The site on this MaoC-like domain-containing protein poses a problem of mixed chemistry: its strands display acidic and basic side chains close to a small hydrophobic patch, and an antibody Fv has to accommodate them all at once. The structures and binding effects described here are computed, so treat them as plausible estimates rather than measurements.

The target sequence is: MTHEYTPNTYVFDELTIGQSYEFTRVIKDTDIKIFSELTGDRNPLHVDSEYARTTQFGGVVAHGMLVSSLFSTLVGMYLPGKYCLYLSQDLQFRNPLRPNEEVRVHGKIISKHASLRIIEIRTVVFGANDKVMVDGLAKVKVLK

The starting Fv is: VH: QVQLQESGPGLVAPSQSLSITCTVSGFSLTYFDVNWVRQPPGKGLEWLGMIDTDGETEYNSALKSRLSISKDNSKSQVFLKMNSLHTDDTARYYCARQRSNYLDYWGQGTTLTVSS VL: DIVLTQSPASLSASVGETVTITCRASGNLNKILAWYQQKQGKSPQLLVYSASKLADGVPSRFSGSGSGTQYSLKINSLQPEDFGSYYCQHYKGDVVTFGGGTKLEIK

Folding the sequences together gives this model.
């Protein structure tokens, strides 16, 4: 959990192409359990250590969608924060994340569409040694 | 282990062109921006420009007409070219990796002397 | 374009003293400010990012603070290895701006 409870309040005209933000997070084994309960995705790869050990991954891995959910924190709290309307998110799952590993979540604004008040953000989750876990593109409307 | 290393000609005559290569390791140029910075002897740091993950560039407005930055992702190399050199271009030239809004890893730099 | 003005331009201090270096901006930086240390003959090294966050491995005697247009780097209980030059840096729209630097010399 981050220590920040107050979202940033960027308005559209304050945002610039090239602007970026990043934060770190640990996805705990308990978070994986909660995500499985919440969504119903109890695939044995995520919840059954005996089964997961037999796979090419050699153990339990976090849901790709759980790892990607950290982009919601990036957009909703930091870039742009409060005044966001999250429109779409492309996702590519590059490498699996083990429970209790720290990740770094990065976003950079790569385009602005002034008439629509939409920004596009390149979003990446990095693991250890800057290994890419997930990457993609967010489209976000900035309400103010 | 993240590393950046600059390689350049050392000594160049005025009016000629400079080419410096930054070779990187421990990270991919498809996920990190790279910046060029120079430092004249005894003076401060001067930003020259950057190349982003998509190959788009931005330059110091005062130097833009003389600068070109490119890269080869597969070779892990970033290139700085500067035309029409002056003796005022004598400096140590660095490449640096960008993380978010700051430059977290720097090369050792390579010295360029512009002298007739 | 944002202009960063560092003060003082140079400063002499003794080991064990506490010093403060300032960086003033021509416009609001929104805490997008980094500090770098450069020892004689070496490359710059990141000390502080986001105005107040210490880079990995940086001793806790360094601290950054500030908001808006005014930022500071404080060094408590100076050590011999702290002498050198210090630069502030801002980033906006793929453009990097450095302050003019502060040279910290042993008294």
């Amino acid at each position: 959990m981050t220590h920040e409870y107050t979202p940033n309040t960027y308005v559209f005209d304050e945002l610039t192409i090239g602007q970026s933000y990043e934060f770190t997070r640990v996805i705990k084994d308990t978070d994986i359990k909660i995500f499985s309960e919440l969504t119903g995705d109890r695939n044995p790869l995520h919840v059954d250590s005996e089964y997961a050990r037999t796979t090419q991954f050699g153990g339990v891995v976090a849901h790709g969608m759980l790892v990607s959910s950290l982009f919601s924190t990036l957009v909703g709290m930091y870039l742009p924060g409060k005044y966001c309307l999250y429109l779409s998110q492309d996702l590519q799952f590059r490498n699996p994340l083990r429970p209790n590993e720290e990740v770094r979540v990065h976003g950079k604004i790569i385009s602005k569409h002034a008439s629509l008040r939409i920004i596009e953000i390149r979003t990446v989750v990095f693991g250890a040694n800057d290994k890419v876990m997930v990457d993609g593109l967010a489209k976000v409307k900035v309400l103010k | 282990q993240v590393q950046l290393q600059e390689s350049g000609p050392g000594l160049v005559a005025p009016s000629q062109s400079l080419s410096i290569t930054c070779t990187v390791s421990g990270f991919s140029l498809t996920y990190f921006d790279v910046n060029w910075v120079r430092q004249p002897p005894g003076k401060g740091l001067e930003w020259l420009g950057m190349i982003d993950t998509d190959g788009e560039t931005e330059y110091n407005s005062a130097l833009k007409s003389r600068l070109s930055i490119s890269k080869d992702n597969s070779k892990s190399q970033v290139f700085l070219k500067m035309n029409s050199l002056h003796t005022d271009d004598t400096a140590r030239y660095y490449c640096a990796r960008q993380r978010s809004n700051y430059l977290d890893y720097w090369g050792q730099g390579t010295t360029l002397t512009v002298s007739s | 374009d944002i202009v960063l003005t560092q003060s003082p331009a140079s400063l002499s201090a003794s080991v064990g003293e506490t010093v403060t270096i300032t960086c003033r901006a021509s416009g609001n930086l929104n805490k997008i400010l980094a500090w770098y240390q450069q020892k004689q003959g070496k490359s710059p090294q990141l000390l502080v990012y986001s105005a107040s966050k210490l880079a990995d491995g940086v001793p806790s005697r360094f601290s950054g603070s500030g908001s808006g247009t005014q930022y500071s780097l404080k060094i408590n209980s100076l050590q011999p290895e702290d002498f050198g030059s210090y630069y502030c840096q801002h980033y906006k729209g793929d453009v990097v701006t450095f302050g003019g630097g502060t040279k910290l010399e042993i008294k």

Antibody residues carry H: or L: for the heavy or light chain, target residues have no prefix, and numbering is sequential along each chain. At the start, H:Tyr31 and H:Phe32 cover the patch around Phe126, while H:Asp54, H:Arg97 and H:Arg99 form salt bridges with Arg122, Asp130 and Glu22, respectively. H:Asp33 and L:Asp94 share Lys108. Each trial is made from, and compared with, the best design so far, called the parent.

Trial 1 combines H:F32S with H:R99D, and predicted affinity is lower. In the parent, H:Phe32 rests against Phe126 and Asp130, and H:Arg99 pairs with Glu22 despite lying near Arg104. The variant cannot be placed reliably on the target. Serine probably gives up the aromatic packing while aspartate repels Glu22, but the two effects cannot be separated.

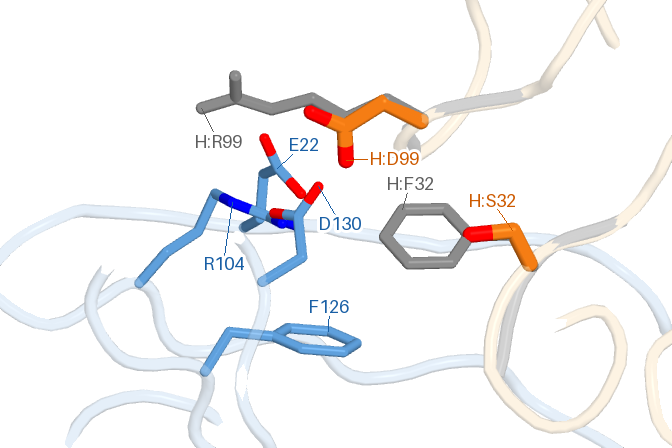
H:F32S and H:R99D are laid onto the parent's pose near Glu22, Arg104, Phe126 and Asp130, with old side chains gray, new ones orange and target residues blue. Throughout, dashed lines are the polar contacts of just the one model drawn; a bond that most other predictions lack is treated as absent in the text.

Trial 2, L:G93I with L:D94T, underperforms in silico. In CDR-L3, the glycine only grazes the target loop at Thr16 and Ile17, and the aspartate pairs with Lys108. No dependable complex emerges, so either the added bulk or the altered contact with the lysine could be responsible.

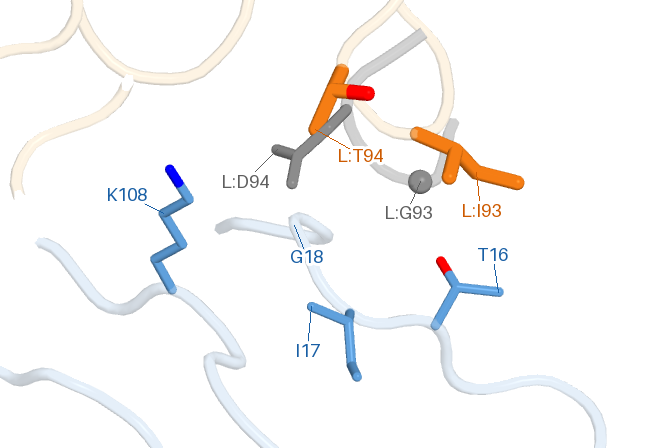
L:G93I and L:D94T are shown with Thr16, Ile17, Gly18 and Lys108.

Trial 3 pairs H:Y31V with L:D94N and is inferior by the score. H:Tyr31 lies across Val124, Phe126 and Val132 and hydrogen bonds to Asp135. Valine has neither that reach nor a hydroxyl, and asparagine cannot keep the salt bridge to Lys108. With the binding geometry uncertain, this trial alone cannot say which matters.

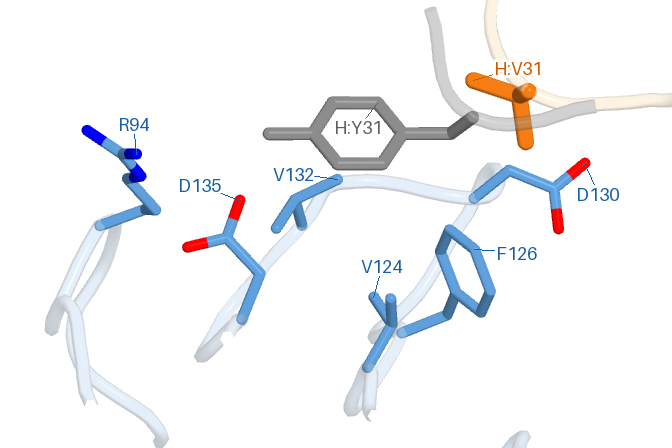
H:Y31V is shown among Val124, Phe126, Val132 and Asp135.

In trial 4, H:S100N and L:G93N together are expected to hurt. H:Ser100, in CDR-H3, hydrogen bonds to Ser20 and sits against Glu22, while L:Gly93 skims the target loop. Both edits enlarge a small residue, so crowding is plausible, though there is no trustworthy pose to confirm it.

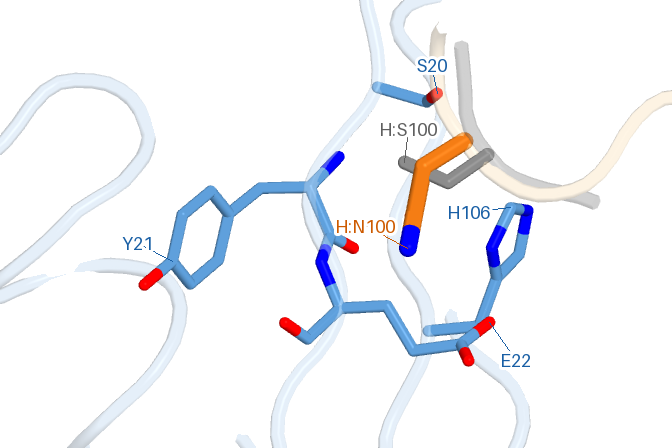
H:S100N is shown beside Ser20, Tyr21, Glu22 and His106.

Trial 5 makes L:D94N alone, and predicted affinity is far higher. The salt bridge to Lys108 becomes a hydrogen bond. Because H:Asp33 already supplies a counter-charge, a second carboxylate may cost more to strip of water than it returns, whereas an amide of the same size keeps a polar contact more cheaply. This also points to H:Y31V as the liability in trial 3. L:D94N is carried forward in the new parent.

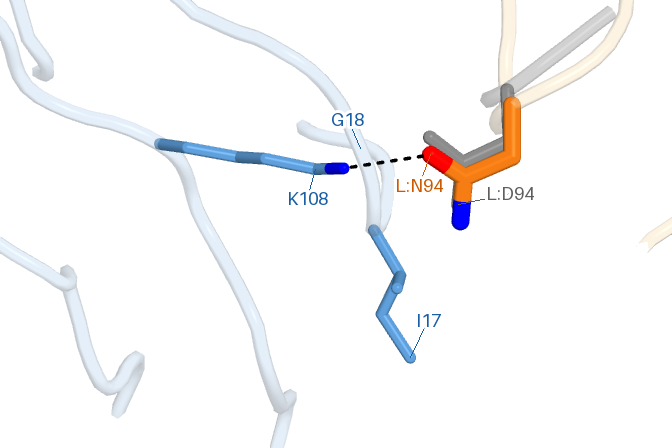
L:D94N is shown with Ile17, Gly18 and Lys108.

Trial 6 introduces H:R99D and L:N94T, and is far inferior by the score. It replaces both the arginine that pairs with Glu22 and the amide that bonds to Lys108, and the Fv has no convincing placement. Aspartate might suit nearby Arg104, but it would also face Glu22, and threonine may be too short to reach the lysine.

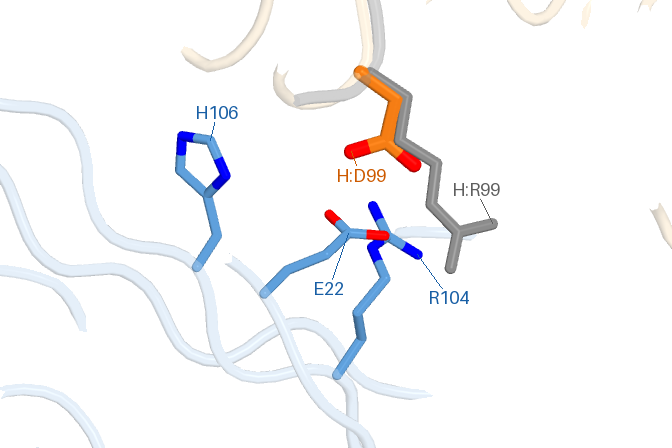
H:R99D is laid onto the parent's pose beside Glu22, Arg104 and His106.

With H:D33F and L:N94L, trial 7 has much lower predicted affinity. The parent offers Lys108 a salt bridge from H:Asp33 and a hydrogen bond from L:Asn94, and both partners now become hydrophobic. The resulting pose is unreliable, but an ammonium group left among nonpolar side chains would be costly.

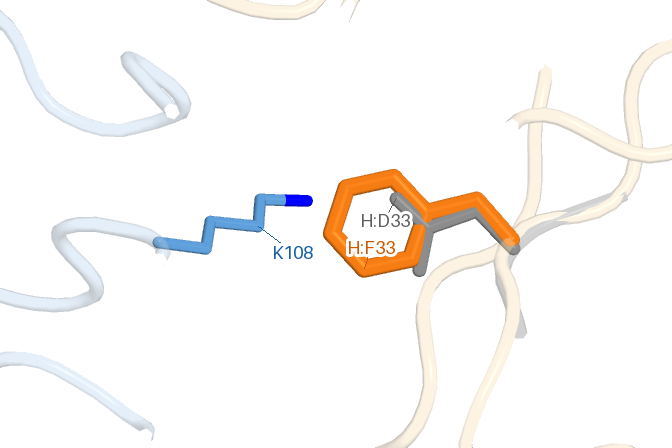
H:D33F is laid onto the parent's pose next to Lys108.

Trial 8 is the single edit L:G93F, which is expected to hurt badly. Glycine's faint contact with Thr16 and Ile17 does not explain so large a loss, and the variant gives no clear pose to inspect. There may be no room for a ring, or CDR-L3 may need a backbone conformation that glycine adopts most easily.

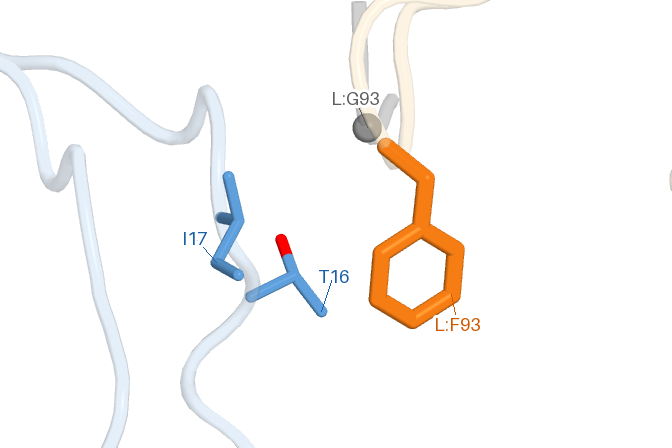
L:G93F is shown beside Thr16 and Ile17.

Trial 9, H:R99N with H:Y102F, underperforms by a wide margin in silico. H:Tyr102 hydrogen bonds to Glu22 in the starting design but only brushes it in this parent, whereas H:Arg99 still forms its salt bridge and packs against Arg104. Losing the arginine seems the likelier cause, although the variant's contacts cannot be assigned.

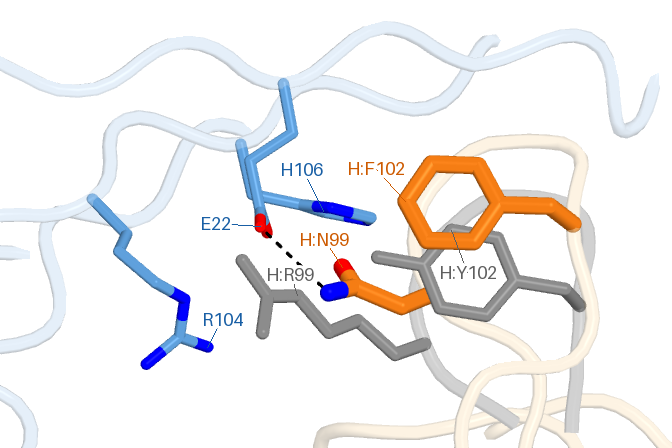
H:R99N and H:Y102F are shown with Glu22, Arg104 and His106.

Trial 10 makes H:Y31W, and predicted affinity is lower. Tryptophan still covers Val124, Phe126, Val132 and Asp135 and also leans on Arg94, but the hydrogen bonds that the parent's tyrosine makes to Arg94 and Asp135 are gone. A larger ring apparently cannot make up for a hydroxyl at the patch's polar rim.

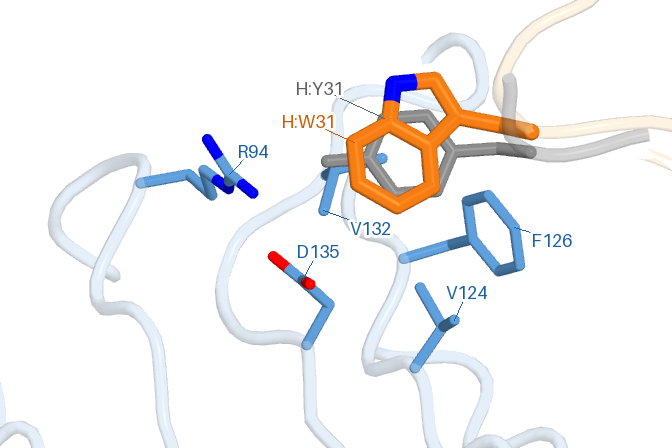
H:Y31W is shown with Arg94, Val124, Phe126, Val132 and Asp135.

Trial 11 couples L:Y91G with the reversion L:N94D and is far inferior by the score. In the parent, L:Tyr91 lies on Gly18 and hydrogen bonds to its backbone, and L:Asn94 bonds to Lys108. The variant has no credible pose. Removing the tyrosine side chain probably costs something, but undoing trial 5 could explain much of the loss by itself.

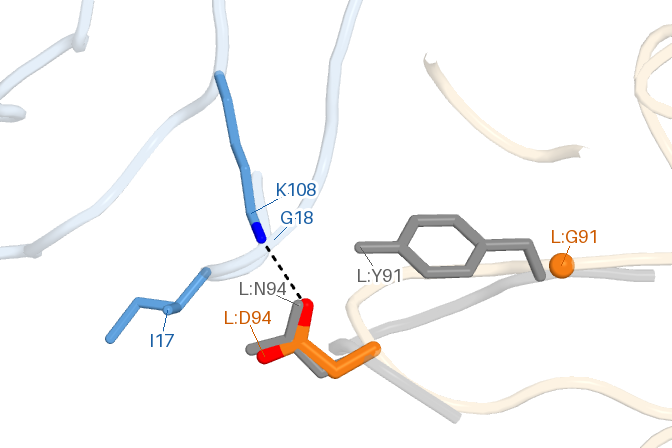
L:Y91G and L:N94D are shown near Ile17, Gly18 and Lys108.

In trial 12, L:G93N alone gives much lower predicted affinity. Once again, replacing a glycine that hardly meets Thr16 and Ile17 leaves the complex poorly defined. A modest polar residue fares badly just as phenylalanine does, which suggests a constraint of space or backbone shape more than of polarity.

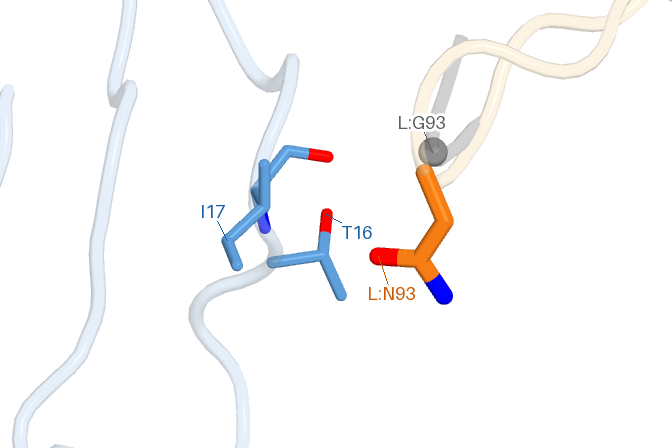
L:G93N is shown beside Thr16 and Ile17.

Trial 13 joins H:Y31W to L:N94L, a pair that is expected to hurt. Tryptophan keeps the hydrophobic patch and touches Arg122, but lacks the tyrosine's hydrogen bonds. Leucine gives up the bond to Lys108 and merely skims Ile17 and Gly18. In CDR-H3, H:Ser100 loses its hydrogen bond to Ser20, while H:Asn101 settles against that serine and bonds to its backbone. The new contacts seem not to repay the lost ones.

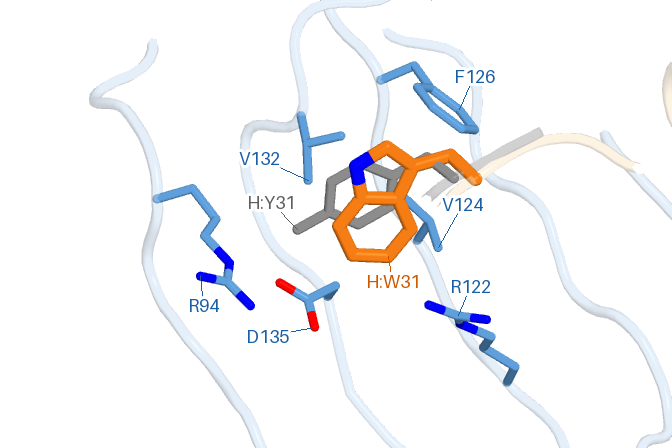
H:Y31W is shown with Arg94, Arg122, Val124, Phe126, Val132 and Asp135.

Trial 14, H:D52T with H:Y102F, outperforms the parent in silico. Before and after, H:52 is only marginally in contact with Lys108, as is H:102 with Glu22, so the contacts do not explain the gain. Shedding a poorly used carboxylate or hydroxyl may lower the cost of desolvation, but neither edit can be credited alone. Both are carried forward, and the result adds to the suspicion of H:R99N in trial 9.

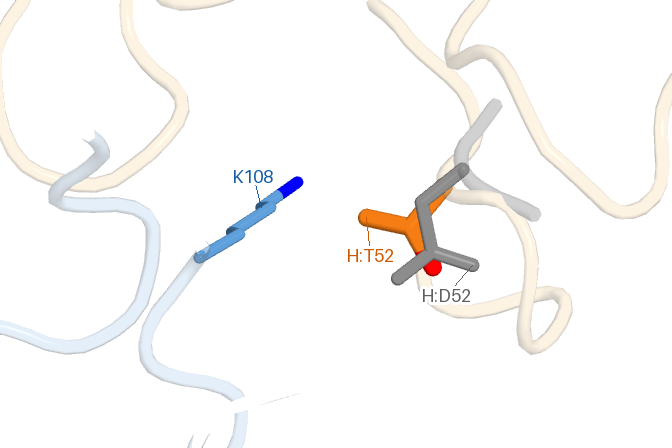
H:D52T is shown next to Lys108.

Trial 15 combines H:N101D with L:K92H and is superior by the score. Histidine packs against Thr16, which the parent's lysine scarcely reaches, while H:101 stays at the fringe of Ser20. A compact ring may settle on the loop more readily than a flexible lysine. Both edits also make the Fv less positive, however, so the source of the gain is unresolved. Both are kept.

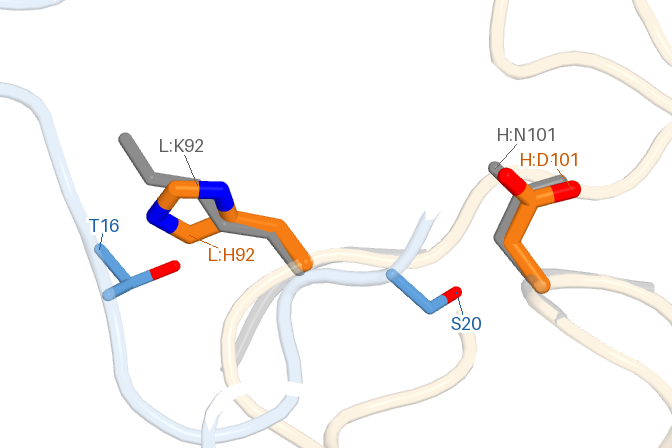
H:N101D and L:K92H are shown with Ser20 and Thr16.

The best design overall is that of trial 15, carrying H:D52T, H:N101D, H:Y102F, L:K92H and L:D94N. Its predicted affinity is far higher than the start's, and its interface is modelled with confidence.

Its sequence is: VH: QVQLQESGPGLVAPSQSLSITCTVSGFSLTYFDVNWVRQPPGKGLEWLGMITTDGETEYNSALKSRLSISKDNSKSQVFLKMNSLHTDDTARYYCARQRSDFLDYWGQGTTLTVSS VL: DIVLTQSPASLSASVGETVTITCRASGNLNKILAWYQQKQGKSPQLLVYSASKLADGVPSRFSGSGSGTQYSLKINSLQPEDFGSYYCQHYHGNVVTFGGGTKLEIK

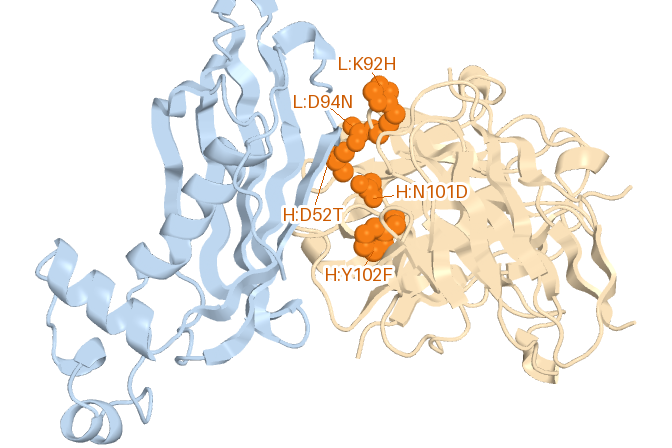
The whole final complex is shown with the target pale blue, the binder pale orange and the side chains that differ from the start as orange spheres.

Against this target, the predictions favor aromatic cover for the hydrophobic patch, with phenylalanine at H:32 and, at H:31, a tyrosine whose hydroxyl reaches Asp135. They favor a single counter-charge for each engaged charge: H:Asp33 for Lys108, H:Arg99 for Glu22, H:Asp54 for Arg122 and H:Arg97 for Asp130, though the first two are varied only alongside other edits and the last two never. Hydrogen bonds from H:Ser100 to Ser20, L:Tyr91 to the Gly18 backbone and the H:Thr30 backbone to Arg122 support these pairs, and L:His92 adds packing on Thr16.

The clearest computed preferences are a neutral amide at L:94, as the second partner of Lys108, and glycine at L:93. The predictions argue against an acid or a hydrophobe at L:94, added bulk at L:93, valine or tryptophan at H:31, and short acidic or neutral replacements for H:Arg99.